# Edits to a helical minibinder against an Anaeromyxobacter FMN-binding protein

Target, the FMN-binding protein or one domain of it: MARALLMGLATAAALAAGGAAAGEAGPAPAKDEAVVRSAFPGTERVEVRDVLLTDPMVERIERLARARVKERLVTFYTARRGGQVLGYAVIHSHVVRTKRETLLLAFEPDGRIRKVTVLAFLEPQEYRPPERWLRQLEGKGPADRLAVGDDLAPITGATLSARGIAEESRWLLQALRETAGARP

Starting binder, 65 residues: MTEQEKLYVLAERSLIKILEELAELLAEVKESDGVRRASAELQYDLEKRRYERVSASFREYLANQ

A model of the two together, with the target as the first chain:
Amino acid sequence: MARALLMGLATAAALAAGGAAAGEAGPAPAKDEAVVRSAFPGTERVEVRDVLLTDPMVERIERLARARVKERLVTFYTARRGGQVLGYAVIHSHVVRTKRETLLLAFEPDGRIRKVTVLAFLEPQEYRPPERWLRQLEGKGPADRLAVGDDLAPITGATLSARGIAEESRWLLQALRETAGARP
Amino acid sequence: MTEQEKLYVLAERSLIKILEELAELLAEVKESDGVRRASAELQYDLEKRRYERVSASFREYLANQ
């Protein structure tokens, strides 16, 4: 084994006995903390953890989510009040059509979606999902379809944006379950 | 490959991908105005902080070998 390998991530492997590699949780940067606090009233601190998804985890996530995992590095935030977990969050960027958007996905301690917020959107504004559409995601869990034309209404003229958010939400829900141990 | 070698490759690929994204976002910041520029700046800042955390973990590991 070459000594140049990332054993810093191996320290986190003991935390992810299922094969995932994660860095140690630490305090979130102030700007990240402010974003996460907006979704979790009563937050006393926000921790950040970077996780590398292994091949077996990706296989399970893709099967359950019916969506491709395009990135192996996922950053999870944990909002805490004392010893209580108030919830989890992901600040996630993905390509809509040809340009990226950045989402804040906030999750309840049991892994259900609390709220999805568009933090940044580089496509023309006509493709931006309205807040009313995003509210359909609230309360959805890993067993829900989270599918446009099923439990999520389409957006006239912006179906790619709606489908993109649905797909990203599906696999990030499953990634949270794989790495945080969130169970009903 | 060993599990540790697989993790090393994944981390290295992820860091390279972040650097590519940072270059694209920096170009967008320099070439845009208003809301578009502000959005690109936010994404750049988030990705830069992620790169810094992950690369610091990598350097710490190498220093302890």
């Amino acid at each position: 084994m070459a000594r140049a390998l990332l054993m810093g991530l191996a320290t986190a492997a003991a935390l992810a006995a299922g094969g995932a590699a994660a860095g140690e949780a630490g305090p979130a940067p102030a700007k990240d903390e402010a974003v996460v606090r907006s979704a979790f009233p009563g937050t006393e601190r926000v921790e950040v953890r970077d996780v590398l998804l292994t091949d077996p985890m990706v296989e399970r996530i893709e099967r359950l989510a019916r969506a491709r995992v395009k990135e192996r590095l996922v950053t999870f935030y944990t909002a805490r009040r004392g010893g209580q977990v108030l919830g989890y969050a992901v600040i996630h960027s993905h390509v809509v059509r040809t340009k990226r958007e950045t989402l804040l996905l906030a999750f309840e301690p049991d892994g259900r979606i609390r709220k999805v917020t568009v933090l940044a959107f580089l496509e023309p504004q006509e493709y931006r999902p309205p807040e009313r559409w995003l509210r359909q995601l609230e309360g959805k869990g890993p067993a829900d379809r989270l599918a446009v034309g099923d439990d999520l209404a389409p957006i006239t003229g912006a179906t790619l944006s709606a489908r993109g958010i649905a797909e990203e939400s599906r696999w990030l829900l499953q990634a949270l379950r794989e790495t945080a141990g969130a169970r009903p | 490959m060993t599990e540790q070698e697989k993790l090393y490759v994944l981390a290295e690929r992820s860091l390279i991908k972040i650097l590519e994204e940072l270059a694209e976002l920096l170009a967008e910041v320099k070439e845009s105005d208003g809301v578009r520029r502000a959005s690109a700046e936010l994404q750049y800042d988030l990705e830069k902080r992620r790169y810094e955390r992950v690369s610091a973990s990598f350097r710490e590991y190498l220093a302890n070998q």

The binder's two helices lay against a site combining the target's hydrophobic L52, L73, I91 and L122 with charged residues, including K31, D32, D50 and R100. All structures and effects described here were computed, and no binding was measured.

## Trial 1: Y8→M

Y8→M left predicted binding essentially unchanged, and the starting design remained the current lead. On the first helix, tyrosine had touched target A4, L5 and L6, while methionine reached target M7, L9 and A10, apparently trading one nonpolar patch for another.

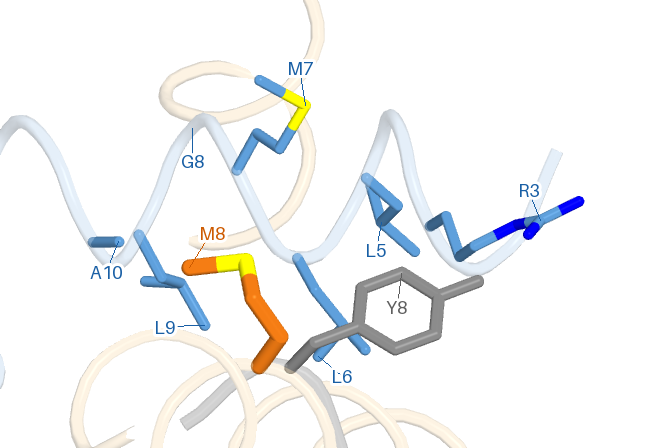
Y8→M near target L5, L6, M7, L9 and A10, with the old side chain gray, the new one orange and target residues blue. The close-ups each come from a single predicted structure, whose polar contacts are dashed; some don't hold up in repeat predictions, and the text doesn't count them.

## Trial 2: S14→V/L46→H

S14→V/L46→H came out ahead in the prediction, and both edits were carried forward. Valine kept serine's contact with target L73 and added target L52, plausibly suiting these leucines better than a hydroxyl did. On the second helix, histidine rested against target I91, as leucine had. The binder shifted, and its R50 gained a hydrogen bond to target T75. Neither edit could be credited alone.

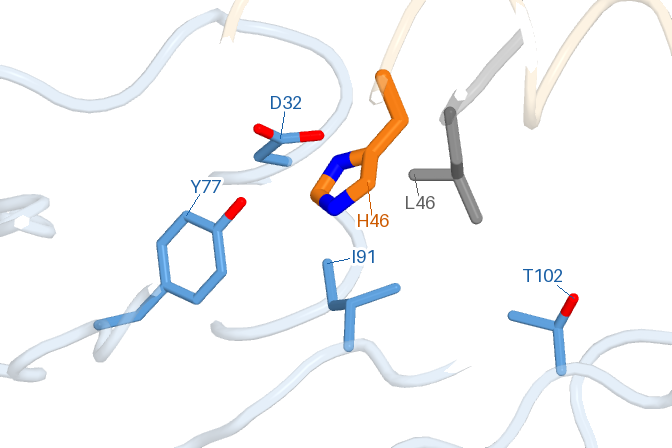
L46→H with target D32, Y77, I91 and T102.

## Trial 3: H46→K

H46→K was computed to be neutral, so histidine stayed. Lysine preserved the contact with target I91 and added a hydrogen bond to its backbone. Changes elsewhere may have offset this: binder R13 approached the likewise positive target R72, and binder K17 lost its hydrogen bond to the target K70 backbone.

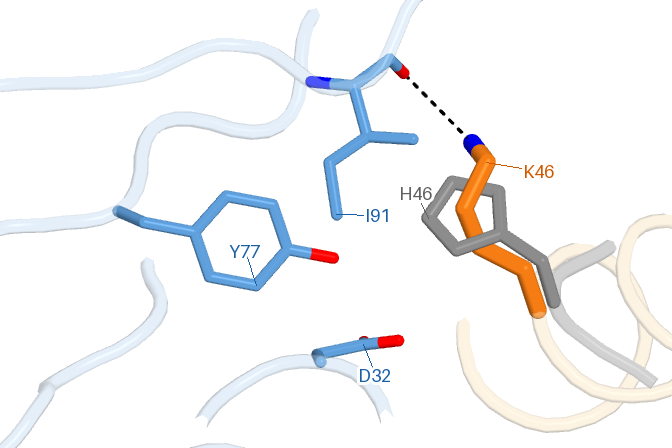
H46→K with target D32, Y77 and I91.

## Trial 4: R49→S

With R49→S, the binder was predicted to bind more tightly and became the current lead. Both side chains touched target P29, and arginine's initial salt bridge to target D32 had already gone. As the binder shifted, its H46 and S39 formed hydrogen bonds to target D32 and R100, respectively, and its L42 met target K31. The smaller residue may have let the second helix settle more closely.

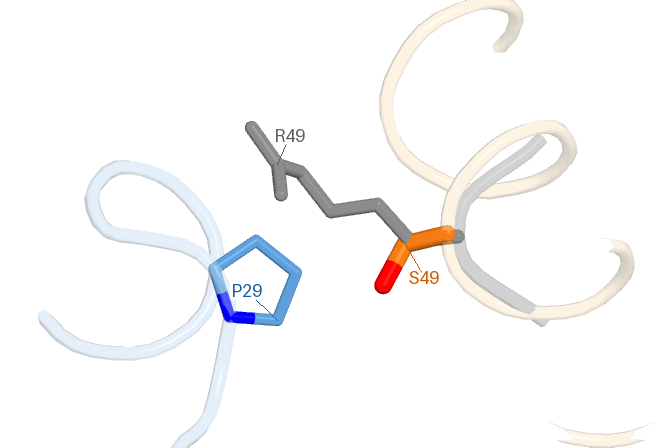
R49→S beside target P29.

## Trial 5: E28→P

E28→P was computed to be unfavorable and was dropped. Glutamate had formed a salt bridge with target R100, whereas proline made no consistent contact, and the binder adopted a different orientation. Both the lost charge and proline's tendency to disrupt helices could have contributed.

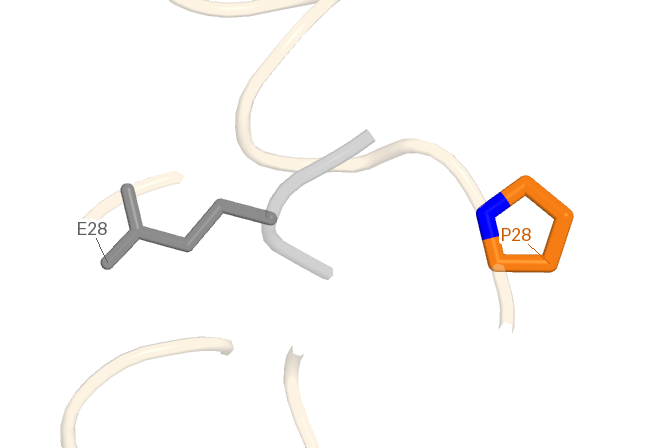
E28→P, with the old binder superimposed on the new pose and no target residue near enough to draw.

## Trial 6: E21→I

E21→I came out behind the current lead in the prediction. Isoleucine reached target R100 from the first helix, where glutamate had lacked a regular partner. However, that arginine lost its salt bridge to binder E28 and its hydrogen bond to binder S39, suggesting that the nonpolar contact was poor compensation.

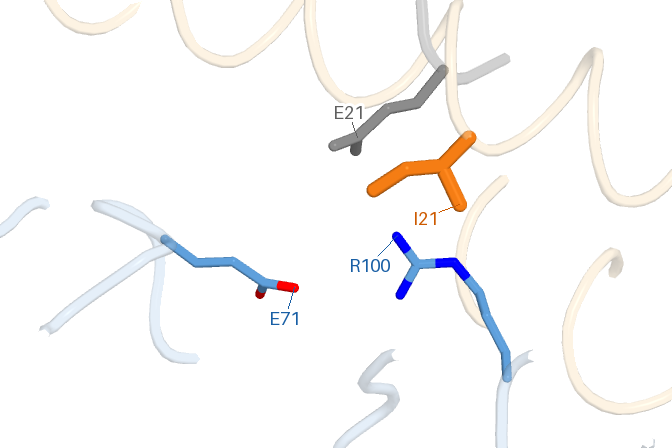
E21→I with target E71 and R100.

## Trial 7: L25→Q

The L25→Q variant was predicted to bind more weakly and was set aside. Both residues only grazed target R100, so direct contacts did not explain the result. The cause may have been the accompanying shift, in which binder E28 and S39 lost their links to target R100, although binder E21 gained one.

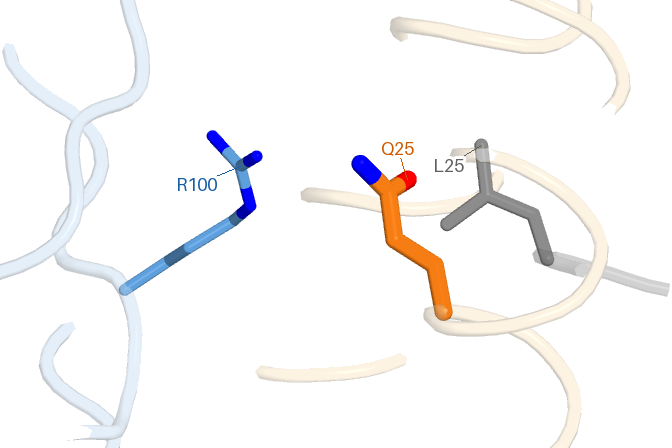
L25→Q beside target R100.

## Trial 8: L42→F

L42→F was computed to be favorable and joined the current lead. Leucine had contacted only target K31, while phenylalanine also reached target V35 and I91. The larger ring probably covered more of the nonpolar surface between the target's helix and neighboring strand.

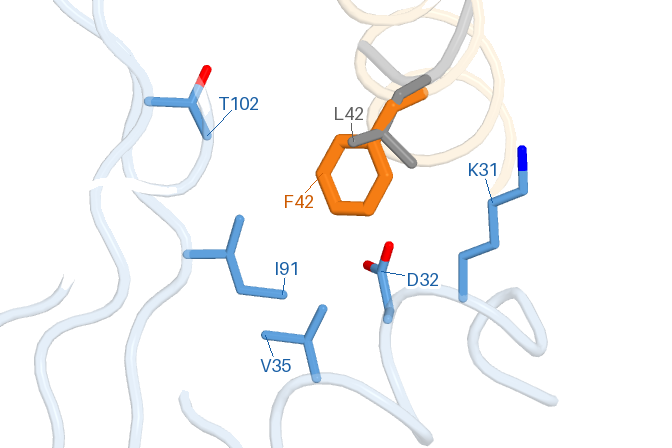
L42→F among target K31, D32, V35, I91 and T102.

## Trial 9: Y61→F

Y61→F made no appreciable difference to predicted binding and was not kept. Near the end of the second helix, tyrosine had only brushed target L5, and phenylalanine had no lasting contact. The hydroxyl appeared to contribute little.

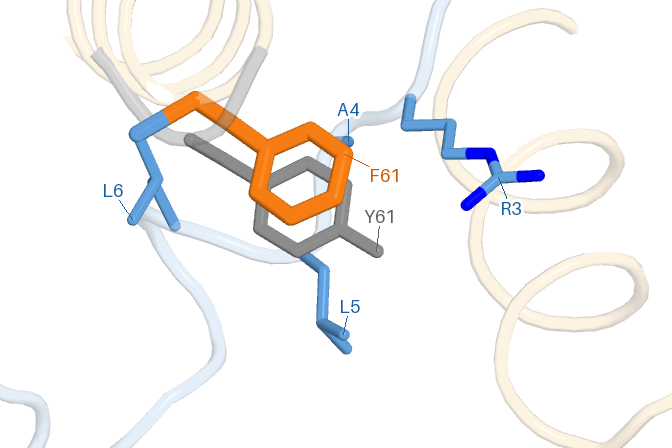
Y61→F near target R3, A4, L5 and L6.

## Trial 10: S39→M/S49→R

The prediction put S39→M/S49→R behind the current lead, so both serines stayed. Methionine extended the contact with target L122 to A120 and F121 but gave up serine's hydrogen bond to target R100. Arginine still touched target P29 and added a salt bridge to target D32. Meanwhile, binder F42 parted from target K31, and binder Q43 from target S93. The bulkier pair may have displaced the helix, but their effects were not separated.

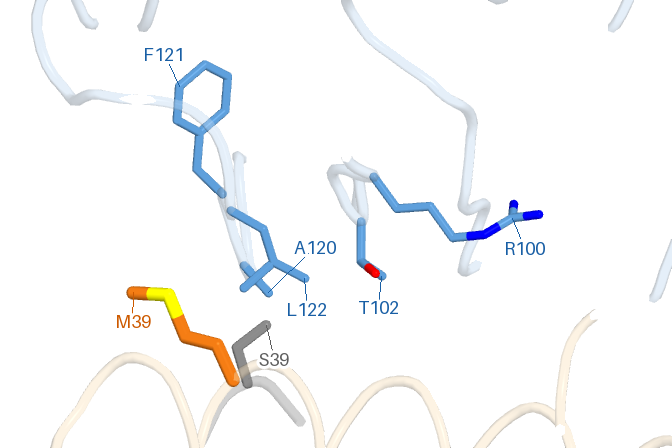
S39→M with target R100, T102, A120, F121 and L122.

## Trial 11: R53→Q

With R53→Q, the binder was predicted to bind far more weakly, and the edit was discarded. Arginine had lain against target V48 and formed a salt bridge with target D50. The shorter, neutral glutamine did neither, instead forming a hydrogen bond to the target G26 backbone. Arginine's reach and charge probably anchored the second helix to this strand.

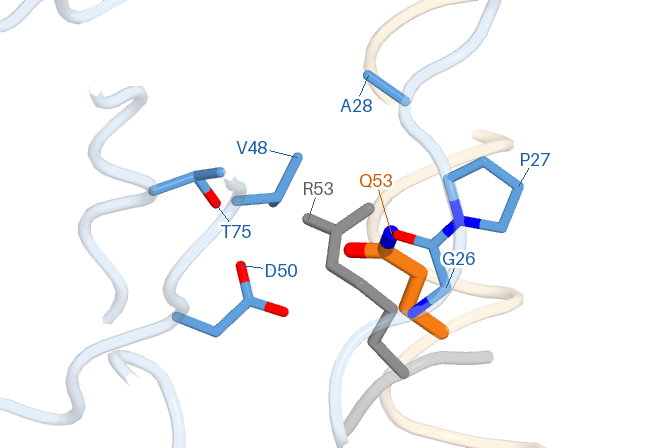
R53→Q near target G26, V48, D50 and T75.

## Trial 12: E28→Y

E28→Y was computed to be unfavorable, and glutamate was retained. Tyrosine leaned against target K99 and L122, but the salt bridge to target R100 disappeared, as did binder S39's hydrogen bond to that arginine. As with proline, removing the negative charge appeared costly.

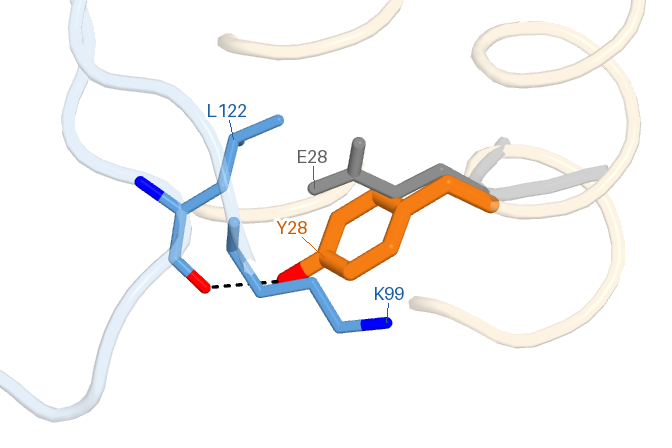
E28→Y with target K99 and L122, the old binder superimposed on the new pose.

## Trial 13: V35→A

Binder V35→A came out level in the prediction, leaving the current lead in place. Valine and alanine each made only marginal contact with target L122, consistent with a peripheral position on the second helix.

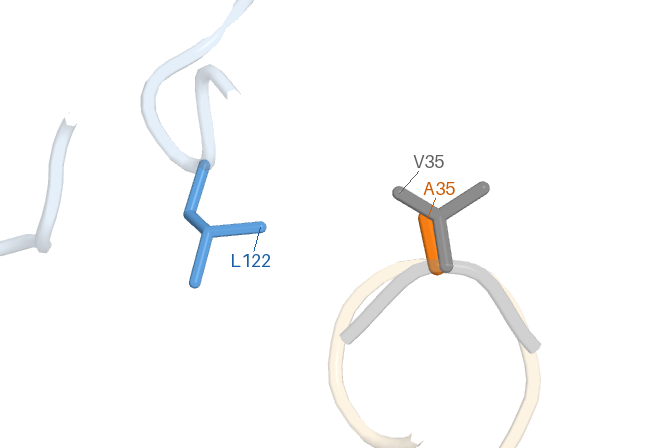
Binder V35→A beside target L122.

## Trial 14: L7→K/E28→N

L7→K/E28→N was computed to be strongly unfavorable, and neither edit was kept. Leucine had grazed target L52, whereas lysine lay against target A17 and G18. Asparagine lost glutamate's salt bridge to target R100 and only skimmed target K99 and L122. This fitted the earlier results at binder position 28, although the large drop could not be assigned to either edit.

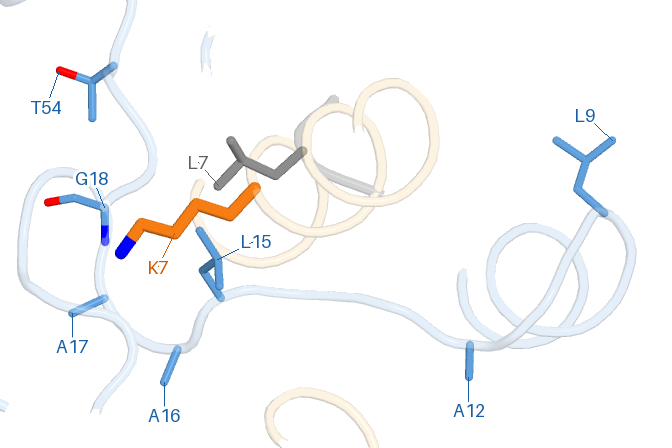
L7→K near target L15, A16, A17, G18 and T54.

## Trial 15: L25→I

L25→I was predicted to bind about as tightly as the current lead and was not adopted. The binder changed orientation, and a glancing contact with target R100 gave way to one with target L122. Alongside the glutamine result, this suggested a preference for a hydrophobic residue here.

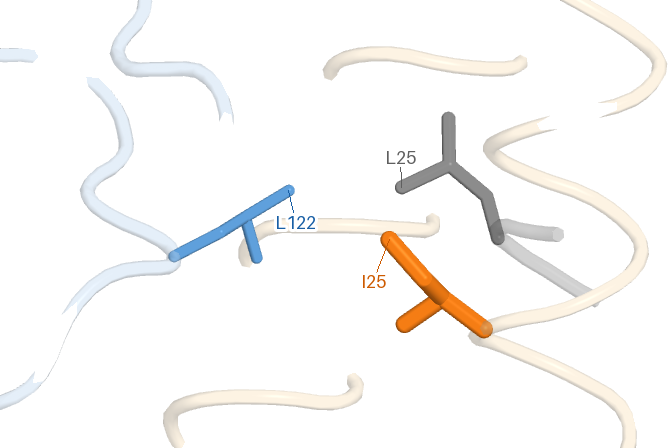
L25→I with target L122, the old binder superimposed on the new pose.

## The design with S14→V/L42→F/L46→H/R49→S

The best design overall came from trial 8. It was predicted to bind far more tightly than the start, with a confidently modelled interface.

Final sequence: MTEQEKLYVLAERVLIKILEELAELLAEVKESDGVRRASAEFQYDHEKSRYERVSASFREYLANQ

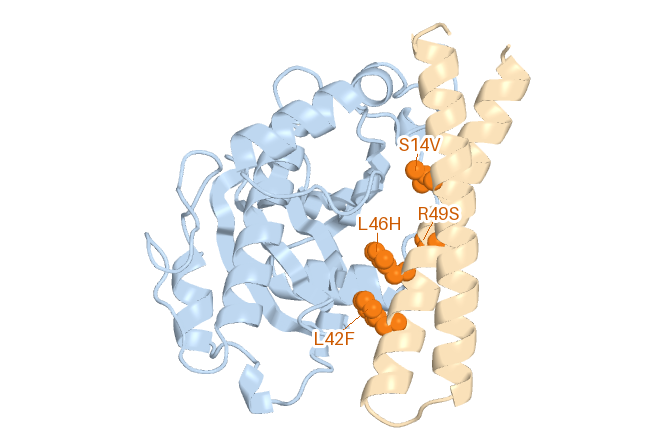
The final complex, with the target pale blue, the binder pale orange and side chains that differ from the start as orange spheres.

The predictions favored an interface carried mainly by the binder's second helix: arginine at 53 for target D50, an aromatic ring at 42 for target K31, V35 and I91, and a small residue at 49 beside target P29. Binder S39, Q43, H46 and R50 supplied hydrogen bonds to target R100, S93, D32 and T75, respectively, though their individual value was not established. On the first helix, the favored design set nonpolar L10 and V14 against target L52, kept position 25 hydrophobic and paired an acidic residue at 28 with target R100.

The predictions argued against neutralizing binder position 28 or 53, and against gaining nonpolar contacts near target R100 at the expense of its polar partners.